Substitutions in an antibody Fv modelled against ATP synthase subunit delta

The target was ATP synthase subunit delta from Ignavibacteria, possibly a single domain of it: MSVYRVAYRYANSLFGLLLEKAKDNEALLDETASYVNLVYNTLEASKELRTILKNPVVKQSDKKAILHSIFENKTPKLIIDFIDFVLEKNRQDILKEIMREFLSLYDEKKGILRTRVTTAVEIPEDLKKELKDNLEKVTRKNVIPSYSIDEKILGGFQAQYGDTIIDASVKSQLERLRKKLSEDISLSNN

The starting Fv, with its heavy chain (HC) and light chain (LC) each numbered sequentially, was: VH: QVQLQESGAGLVKPSETLSLTCGVAGGSSSSYEWSWIRQPPGKGLEWIGEIYFSGRTDYNPSLKSRVTISVDTSKSQFSLKLSSVTAADTAVYYCARWVDEFSPDDISSYWGQGTLVTVSS VL: DIQMTQSPSILSASVGDRVTITCRASQSIYRALAWYQQKPGKAPTLVIYDASYRQSGVPSRFSGTESGTEFTLTISSLQPDDFATYYCQQYGSYPVTFGQGTKLEIK

Predicted complex (target, then binder):
């Protein structure tokens, strides 16, 4: 069973409300996203909390009390009201997924592209910067890469964002991309 | 109250492109999720696809190669284009907003009145 | 794709009857099921969402229940205004799919 679409609808409901409230005030959107991230990270870090929220034997009033105890003094009223809405709909068991989908919507609105970059070996910081710059040029987005090592790719890199995969698993392909970008913008290379 | 109104040509020739616009009046901004659904005469409902405020689209896989949904937030309008139509595409076409609203007045479904599009020589 | 198998296709009943309409999902849809009522020449209107929640303004004689992947719409005492075609819709998974419909007719 996929919970993605259900989680997305709740996240979209909160995000839509914020876009209405945040006309000409992007600070409200950015602030709310930071609190959503706090809720997400708290849920991600605590298996015990996630287990309680998924347990049908635990009363809804107890789940509400627990969530309020954790978040009421750490988040604005809007976030508490949204958590109460999710509880009312009996969807608190996917609250983490709801928060994740909100953060994805926020990234799209802000032109942020979180990429997973897999390399065969650890690469130096100057190559990480060059790769990030090249990805930003190709995608026209603000790229925030996360790096991992998978020896199975044999060499080069794979960059994944959303449904898109850029496979440059050969060193020469990376060099051709670097040359092409350098020629287009007349950059002096290091 | 949100009101939705479909508009566009009611007759389309085979192999041409079906094009409809949904005007949105009243209520919320265009920040919500918007959908197109169709119903062939005397038959059931088929989801065509949806568009989010971000511009992201999801399409029914059976139609994905032929369908484009777009939104113009400045005009509070969204549109459907379905290319290479055949007689099988004859249907009433509805635009809809479907979302659980985070509000005390939980109105989760708004549909336009529908517009019949006939594909015929 | 999640197939929604709706039964019966046609249901004949009299005013005052208790009627039930069943929709079975081919996979779990996590309570993401709606029931719509459609009268001829009109757009569908939402009756039940999330399997069991009545939409605002819907009479209390309408109720929805779930058991696993089987969903039931019940009308406890049929009124003249209730004769229509009913559709279930799942929105838990991509793509969104509908049941084929149940026409509720005067016996």
């Amino acid at each position: 069973m996929s919970v993605y679409r259900v989680a997305y609808r709740y996240a979209n409901s909160l995000f839509g409300l914020l876009l209405e409230k945040a006309k000409d005030n992007e600070a409200l959107l950015d602030e709310t996203a930071s609190y959503v991230n706090l809720v997400y990270n708290t849920l991600e870090a605590s298996k015990e909390l996630r287990t309680i929220l998924k347990n049908p034997v635990v009363k809804q009033s107890d789940k509400k009390a627990i969530l309020h105890s954790i978040f009421e003094n750490k988040t604005p009223k809007l976030i508490i009201d949204f958590i109460d809405f999710v509880l009312e709909k009996n969807r608190q068991d996917i609250l983490k997924e709801i928060m994740r989908e909100f953060l994805s919507l926020y990234d799209e609105k802000k032109g942020i592209l979180r990429t997973r970059v897999t390399t065969a070996v650890e690469i130096p910081e100057d190559l990480k910067k060059e790769l990030k710059d090249n990805l930003e040029k190709v995608t026209r987005k603000n790229v925030i890469p996360s790096y991992s090592i998978d020896e199975k790719i044999l060499g080069g890199f794979q960059a994944q964002y959303g449904d898109t995969i850029i496979d440059a698993s050969v060193k020469s392909q990376l060099e051709r991309l670097r040359k092409k970008l350098s020629e287009d913008i007349s950059l002096s290379n290091n | 109250q949100v009101q939705l109104q479909e508009s566009g040509a009611g007759l389309v020739k085979p192999s041409e492109t079906l094009s409809l616009t949904c005007g949105v009046a009243g209520g919320s901004s265009s920040s919500y999720e918007w959908s197109w659904i169709r119903q062939p005469p005397g038959k059931g409902l088929e989801w065509i696809g949806e568009i989010y405020f971000s511009g992201r689209t999801d399409y029914n896989p059976s139609l994905k190669s032929r369908v484009t949904i777009s939104v113009d937030t400045s005009k509070s309008q969204f549109s459907l284009k379905l290319s290479s139509v055949t007689a099988a595409d004859t249907a009433v076409y509805y635009c809809a907003r479907w979302v659980d609203e985070f509000s005390p007045d939980d109105i989760s479904s708004y549909w336009g009145q529908g517009t019949l599009v006939t594909v015929s020589s | 794709d999640i197939q929604m198998t709706q039964s019966p296709s046609i249901l004949s009943a009299s005013v005052g009857d208790r009627v039930t309409i069943t929709c079975r999902a081919s996979q779990s849809i996590y309570r993401a099921l709606a029931w719509y009522q459609q009268k001829p020449g009109k757009a569908p209107t939402l009756v039940i969402y999330d399997a069991s929640y009545r939409q605002s303004g819907v009479p209390s004689r309408f109720s929805g229940t779930e058991s696993g992947t089987e969903f039931t719409l019940t009308i406890s005492s049929l009124q003249p205004d209730d004769f229509a075609t009913y559709y279930c819709q799942q929105y838990g998974s991509y793509p969104v799919t509908f049941g084929q419909g149940t026409k509720l007719e005067i016996k």

All structures and effects on binding described here were computed, and none was measured in a laboratory.

The first design, combining HC Glu50Asp, HC Val99Thr and LC Arg31Gly, was predicted to bind far more weakly than the starting Fv, which remained the baseline. Originally, HC Glu50 formed a salt bridge with target Arg5, LC Arg31 hydrogen-bonded to the backbone of target Asn90, and HC Val99 made no consistent contact. A shorter acid and the loss of the arginine may have disrupted these bonds, but the variant could not be placed reliably on the target.

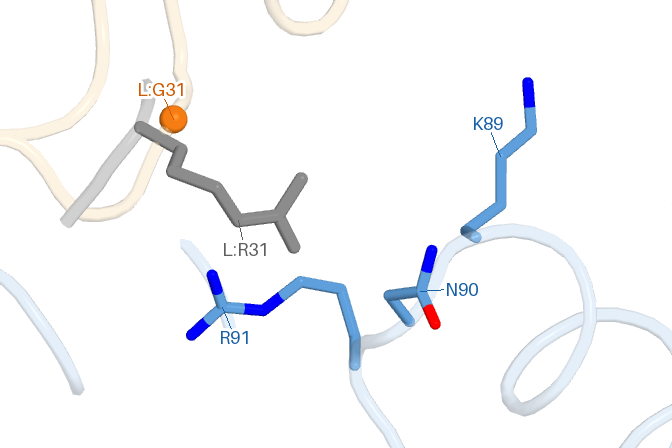
LC Arg31Gly is shown beside target Lys89, Asn90 and Arg91, with the old side chain gray, the new residue orange and target residues blue. The close-ups each come from a single predicted structure, whose polar contacts are dashed; a bond that most other predictions lack is treated as absent in the text.

When introduced together, HC Phe102Tyr, LC Arg31Lys and LC Tyr91Ile severely impaired predicted binding. HC Phe102 had occupied a largely hydrophobic pocket including target Leu14, Leu17, Leu78, Phe82 and Phe85, where a hydroxyl could be costly to bury. LC Tyr91 had rested against target Arg9, and LC Arg31 against target Arg91. No dependable complex emerged, so the cause remained unresolved.

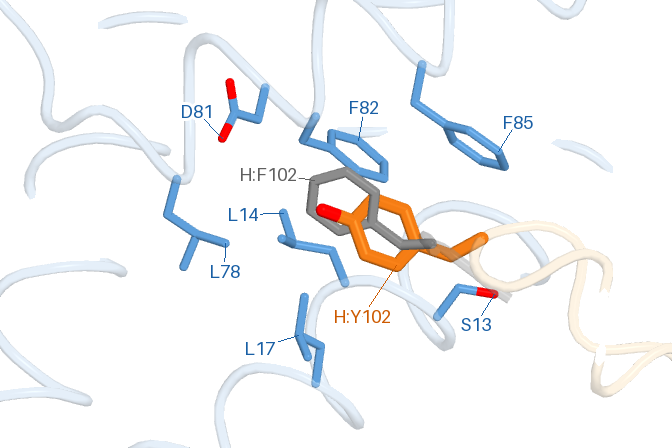
HC Phe102Tyr is shown among target Leu14, Leu17, Leu78, Phe82 and Phe85.

With HC Ser54Thr and HC Asp100Ile, the modelled association improved, and this design became the baseline. In CDR-H3, Asp100 had offered only a backbone hydrogen bond to target Ser13, whereas isoleucine lay against target Arg9, Tyr10, Ser13 and Phe85. This partly aromatic surface plausibly suited a hydrophobic side chain better than a carboxylate. HC Thr54 also made closer contact with target Glu108, so either substitution may have contributed.

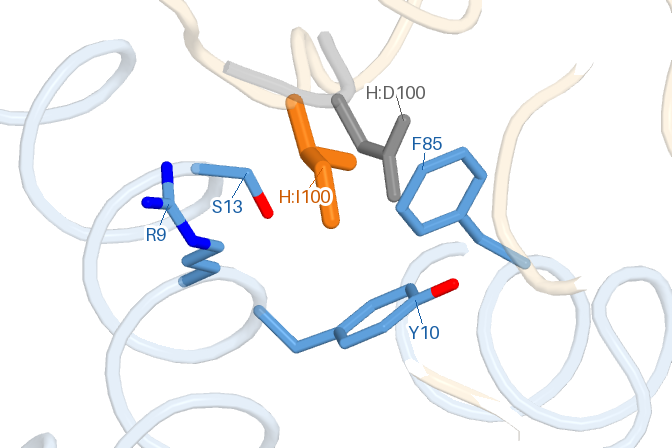
HC Asp100Ile is shown with target Arg9, Tyr10, Ser13 and Phe85.

The CDR-L1 pair LC Arg31Ser and LC Ala32Val appeared to hurt predicted binding greatly. Serine lost the arginine's hydrogen bond to the target Asn90 backbone and only grazed target Arg91. Valine settled against target Val6, and nearby LC residues gained contacts at the target's N terminus, but these apparently could not replace the hold on the loop.

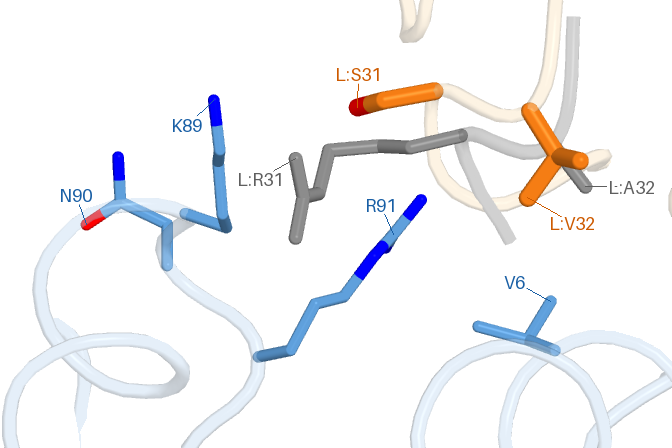
LC Arg31Ser and LC Ala32Val are shown with target Val6, Lys89, Asn90 and Arg91.

The design carrying HC Ser29Arg and HC Phe53Val was expected to bind on par with the baseline and was not retained. Neither residue at HC position 29 engaged the target consistently. In CDR-H2, valine gave up the ring's packing against target Phe15 and Leu105 for glancing contacts, suggesting that a large aromatic group was dispensable there.

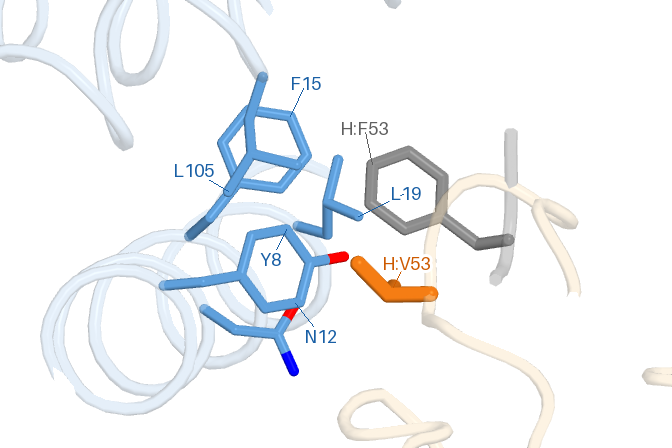
HC Phe53Val is shown with target Tyr8, Asn12, Phe15, Leu19 and Leu105.

Introducing HC Ser31Ala, HC Glu33Gln and HC Asp105Gly improved computed binding, and all three were carried forward. HC Ala31 gained a backbone hydrogen bond to target Asn12, and HC Gly105 lightly approached target Phe85 and Lys89, where the aspartate had made no lasting contact. HC Gln33, however, surrendered the glutamate's salt bridge with target Arg9. The contacts alone did not clearly explain the gain.

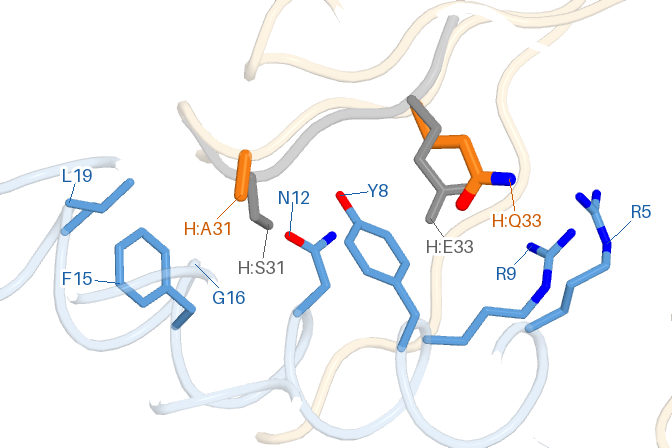
HC Ser31Ala and HC Glu33Gln are shown with target Arg5, Tyr8, Arg9, Asn12 and Gly16.

With LC Tyr30Asn and LC Ala32Met, the predicted association deteriorated. Asparagine kept the backbone hydrogen bond to target Arg91 but exchanged the tyrosine's contacts with target Val3, Asp93 and Ile94 for others with Met1, Val6 and Arg91. Methionine reached target Val6 and Arg9, while the salt bridge from LC Asp50 to target Arg91 disappeared. As with the earlier valine, extra bulk at LC position 32 may have shifted the light chain.

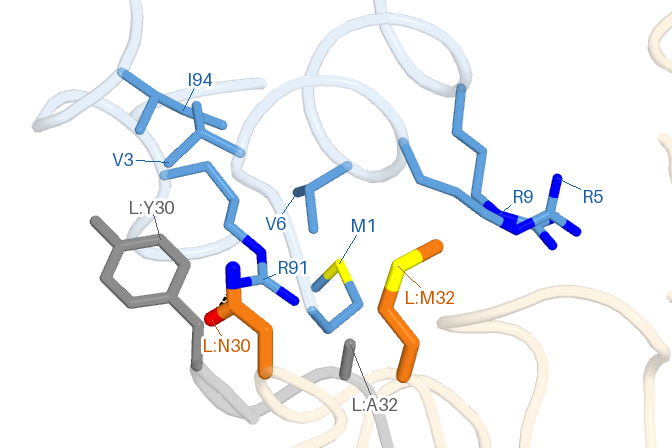
LC Tyr30Asn and LC Ala32Met are shown with target Met1, Val3, Val6, Arg9, Arg91 and Ile94.

The combination of HC Ser30Tyr, HC Trp34Asp and HC Trp98Tyr seemed to help modelled binding and became the baseline. HC Ser30 had only brushed target Glu20, whereas tyrosine covered target Gly16 and Leu17, where glycine presumably left room for a ring against the helix. HC Tyr98 preserved the tryptophan's contact with target Arg9, and HC position 34 stayed out of contact. A salt bridge also formed between HC Asp106 and target Lys89. No substitution could be credited individually.

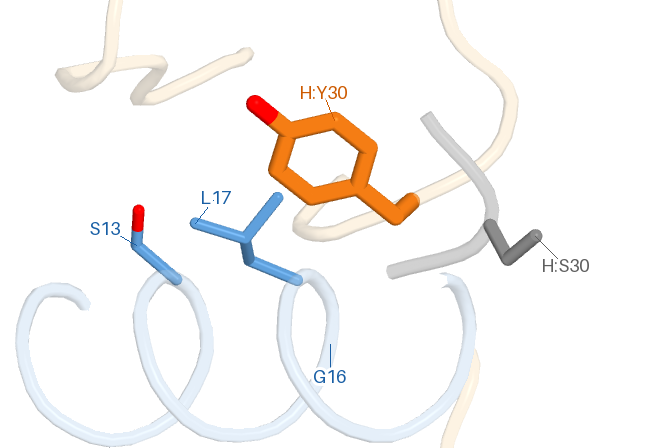
HC Ser30Tyr is shown with target Ser13, Gly16 and Leu17, with the previous binder superimposed on the new pose.

The LC Arg31Glu, LC Asp50Tyr and LC Tyr53Ala design was predicted to bind far more weakly than the baseline. LC Arg31 and LC Tyr53 had hydrogen-bonded to the target backbone from Glu88 to Asn90, and LC Asp50 had paired with target Arg91. Glutamate cannot ordinarily donate hydrogen bonds to backbone carbonyls, nor can an alanine side chain. The grip on this segment was probably lost, although no reliable arrangement was obtained to confirm it.

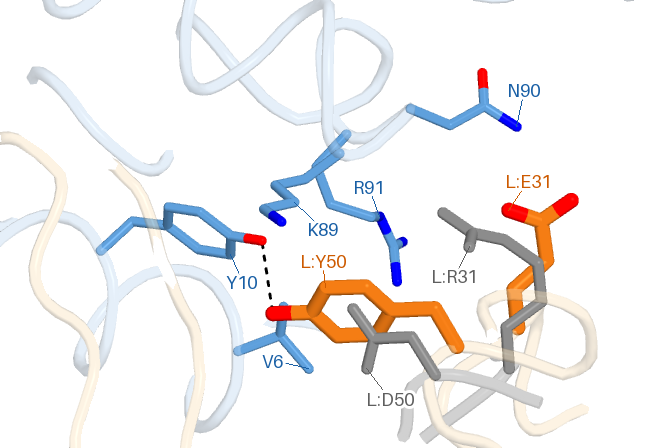
LC Asp50Tyr and LC Arg31Glu are shown with target Val6, Tyr10, Lys89, Asn90 and Arg91.

When placed in the baseline, HC Phe53Thr, HC Ile100Glu and LC Asp50Trp impaired predicted binding. HC Glu100 formed a salt bridge with target Arg9 but lacked the isoleucine's broad packing, again consistent with a preference for a nonpolar residue. HC Thr53 traded ring contacts for a hydrogen bond to target Asn12. LC Trp50 lay against target Val6, Tyr10 and Arg91 at the cost of a salt bridge, and the bridges from HC Asp58 and HC Asp106 were also lost.

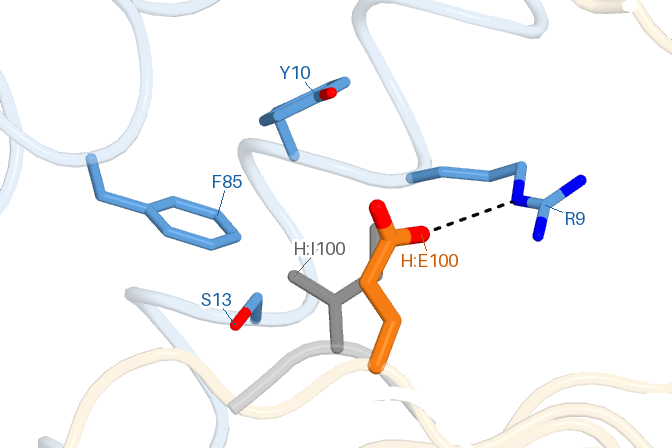
HC Ile100Glu is shown with target Arg9, Tyr10, Ser13 and Phe85.

With HC Ser29Thr, HC Glu101Asp and LC Tyr30Asn, the computed association seemed to hold, leaving the baseline unchanged. Both HC positions had at most marginal contact before and after. LC Asn30 lost the ring's packing against target Ser2 and Val3 but kept the backbone hydrogen bond to target Arg91. This tolerance pointed toward LC Ala32Met as the likelier liability in the earlier pairing.

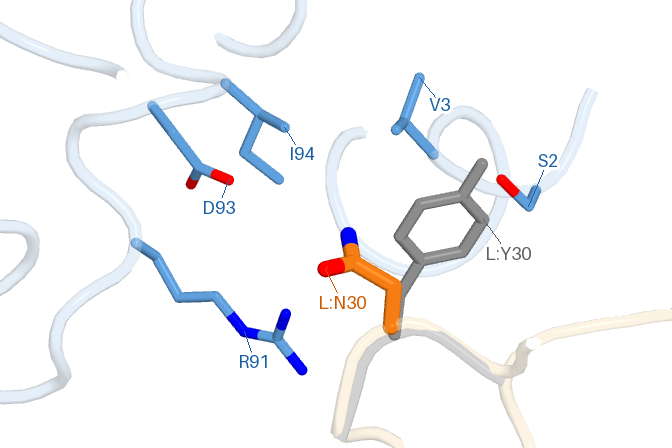
LC Tyr30Asn is shown with target Ser2, Val3, Arg91, Asp93 and Ile94.

HC Glu101Thr with LC Tyr94Arg appeared to do little to predicted binding, and neither was kept. Old and new residues alike only skimmed the target, at Ser13 and Phe85 for HC position 101 and at Arg5 for LC position 94. Such peripheral placement probably explained why the changes in charge were tolerated.

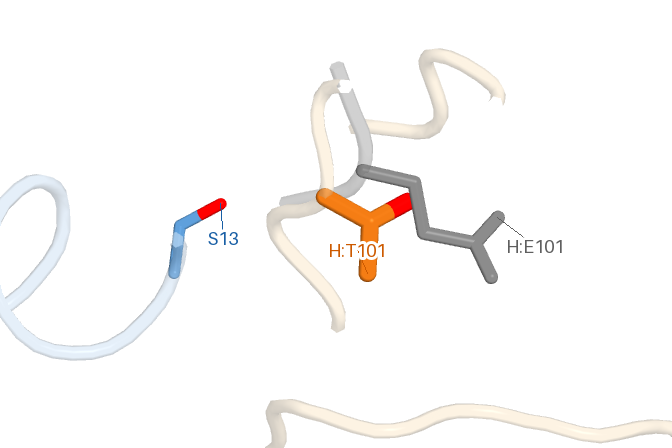
HC Glu101Thr is shown beside target Ser13.

The LC Tyr30Gln, LC Asp50Ile and LC Ser93Leu design was expected to bind about as well as the baseline, which was retained. LC Gln30 kept the backbone bond to target Arg91, and LC Leu93 made closer contact with target Ser2. LC Ile50 replaced the salt bridge to target Arg91 with packing against target Lys89, so that bridge was apparently either dispensable or compensated for.

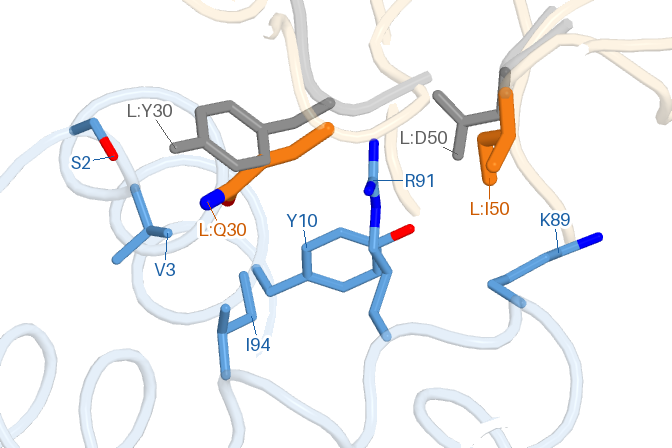
LC Tyr30Gln and LC Asp50Ile are shown with target Ser2, Val3, Tyr10, Lys89 and Arg91.

Introducing HC Ser29Gly and HC Glu50Arg sharply impaired modelled binding. HC position 29 remained at the margin near target Glu20. At HC position 50, the salt bridge with target Arg5 gave way to a positive charge close to both Arg5 and Arg9. Repulsion was the likeliest cause, and the loss of backbone hydrogen bonds from HC Ile100 and LC Tyr91 suggested a wider disturbance.

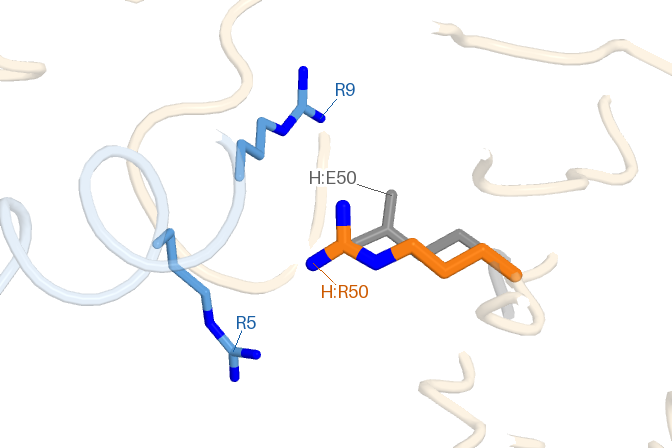
HC Glu50Arg is shown with target Arg5 and Arg9.

With HC Tyr30Leu, LC Tyr49His and LC Ser93Trp, the predicted association stayed about level, and the baseline stood. HC Leu30 engaged target Glu20 in place of Gly16 and Leu17. In the framework, LC His49 lost the tyrosine's hydrogen bond to target Lys89, while LC Trp93 spread over target Ser2, Val3 and Tyr4. Gains and losses may have balanced.

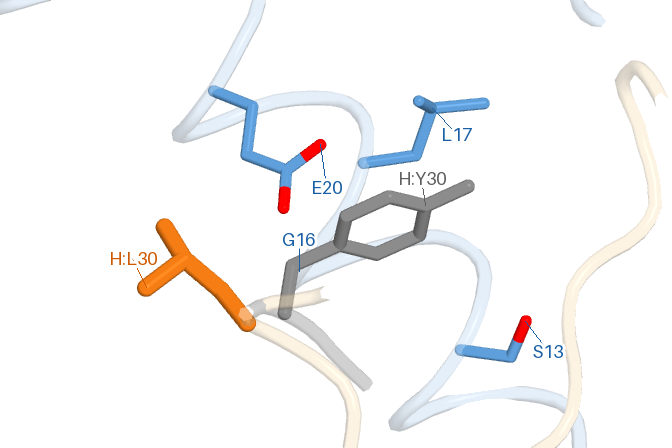
HC Tyr30Leu is shown with target Ser13, Gly16, Leu17 and Glu20.

The set of HC Glu101Asp, HC Ser103Leu and LC Tyr30Asn seemed to make little difference to computed binding and was not adopted. HC Asp101 lost the glutamate's faint contacts, HC Leu103 leaned more closely on target Asp81, and LC Asn30 again preserved the backbone bond to target Arg91. The salt bridge from HC Asp106 to target Lys89 disappeared without an evident penalty.

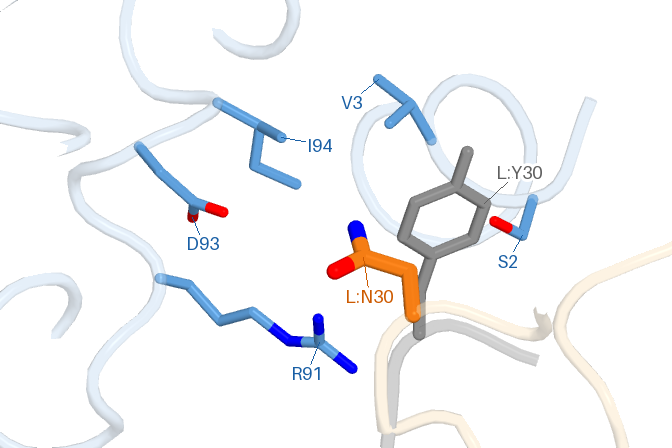
LC Tyr30Asn is shown near target Ser2, Val3, Arg91, Asp93 and Ile94.

The HC Phe53Ile, LC Tyr30Asn and LC Tyr53Phe design was predicted to bind comparably to the baseline and did not replace it. HC Ile53 kept only slight contact with target Asn12, losing Gly16 and Leu19, and LC Asn30 behaved as before. LC Phe53 lost the hydrogen bond to the target Glu88 backbone but lay against target Lys89 and Asn90, suggesting that the hydroxyl was not essential.

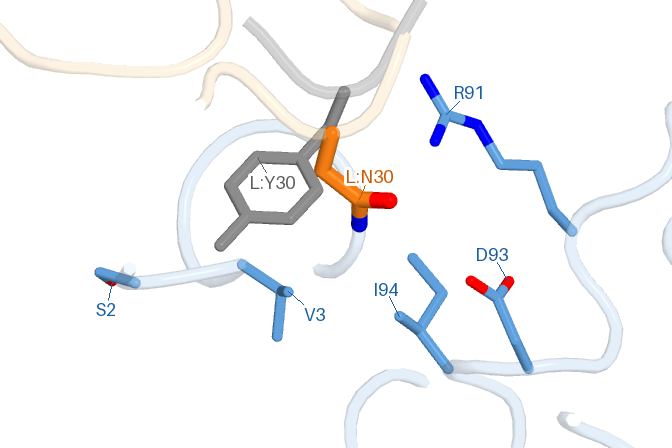
LC Tyr30Asn is shown alongside target Ser2, Val3, Arg91, Asp93 and Ile94.

The best design overall carried HC Ser30Tyr, Ser31Ala, Glu33Gln, Trp34Asp, Ser54Thr, Trp98Tyr, Asp100Ile and Asp105Gly, with the LC unchanged. It was predicted to bind far better than the starting Fv, although confidence in its interface was only moderate. Its sequence was: VH: QVQLQESGAGLVKPSETLSLTCGVAGGSSYAYQDSWIRQPPGKGLEWIGEIYFTGRTDYNPSLKSRVTISVDTSKSQFSLKLSSVTAADTAVYYCARYVIEFSPGDISSYWGQGTLVTVSS VL: DIQMTQSPSILSASVGDRVTITCRASQSIYRALAWYQQKPGKAPTLVIYDASYRQSGVPSRFSGTESGTEFTLTISSLQPDDFATYYCQQYGSYPVTFGQGTKLEIK

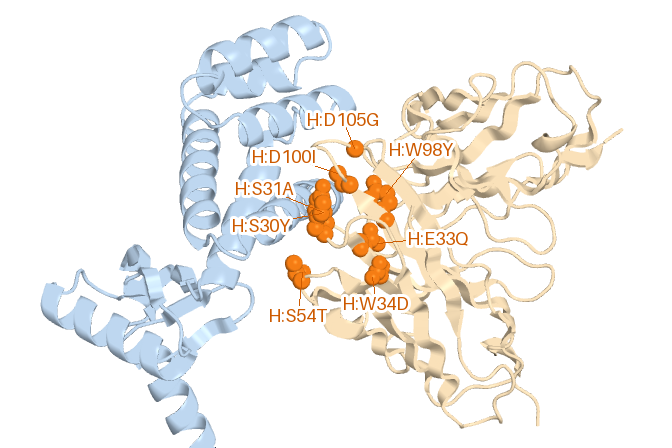
The whole complex is shown with the target pale blue, the binder pale orange and side chains that differ from the start as orange spheres.

Overall, the predictions favored a binder that covered the target's helices with nonpolar side chains. HC Phe102 filled the pocket lined by target Leu14, Leu17, Leu78, Phe82 and Phe85, and HC Ile100 lay against target Tyr10 and Phe85. HC Tyr30 covered target Gly16 and Leu17, although leucine was tolerated in its place. The target's arginines were met by an acid, HC Glu50, opposite Arg5, and by aromatic rings, HC Tyr98 and LC Tyr91, along Arg9. At the target loop around Asn90, the predictions favored LC Arg31 despite its proximity to target Arg91, as every design replacing it fared far worse, even with lysine.

The predictions argued against a positive charge at HC position 50, an acid at HC position 100 and added bulk at LC position 32. Less certainly, they disfavored a shorter acid at HC position 50 and a hydroxyl on HC Phe102. HC positions 29, 53 and 101 and LC positions 30 and 93 accepted varied side chains without a clear gain. Because every design combined substitutions, these preferences for individual positions remained inferences.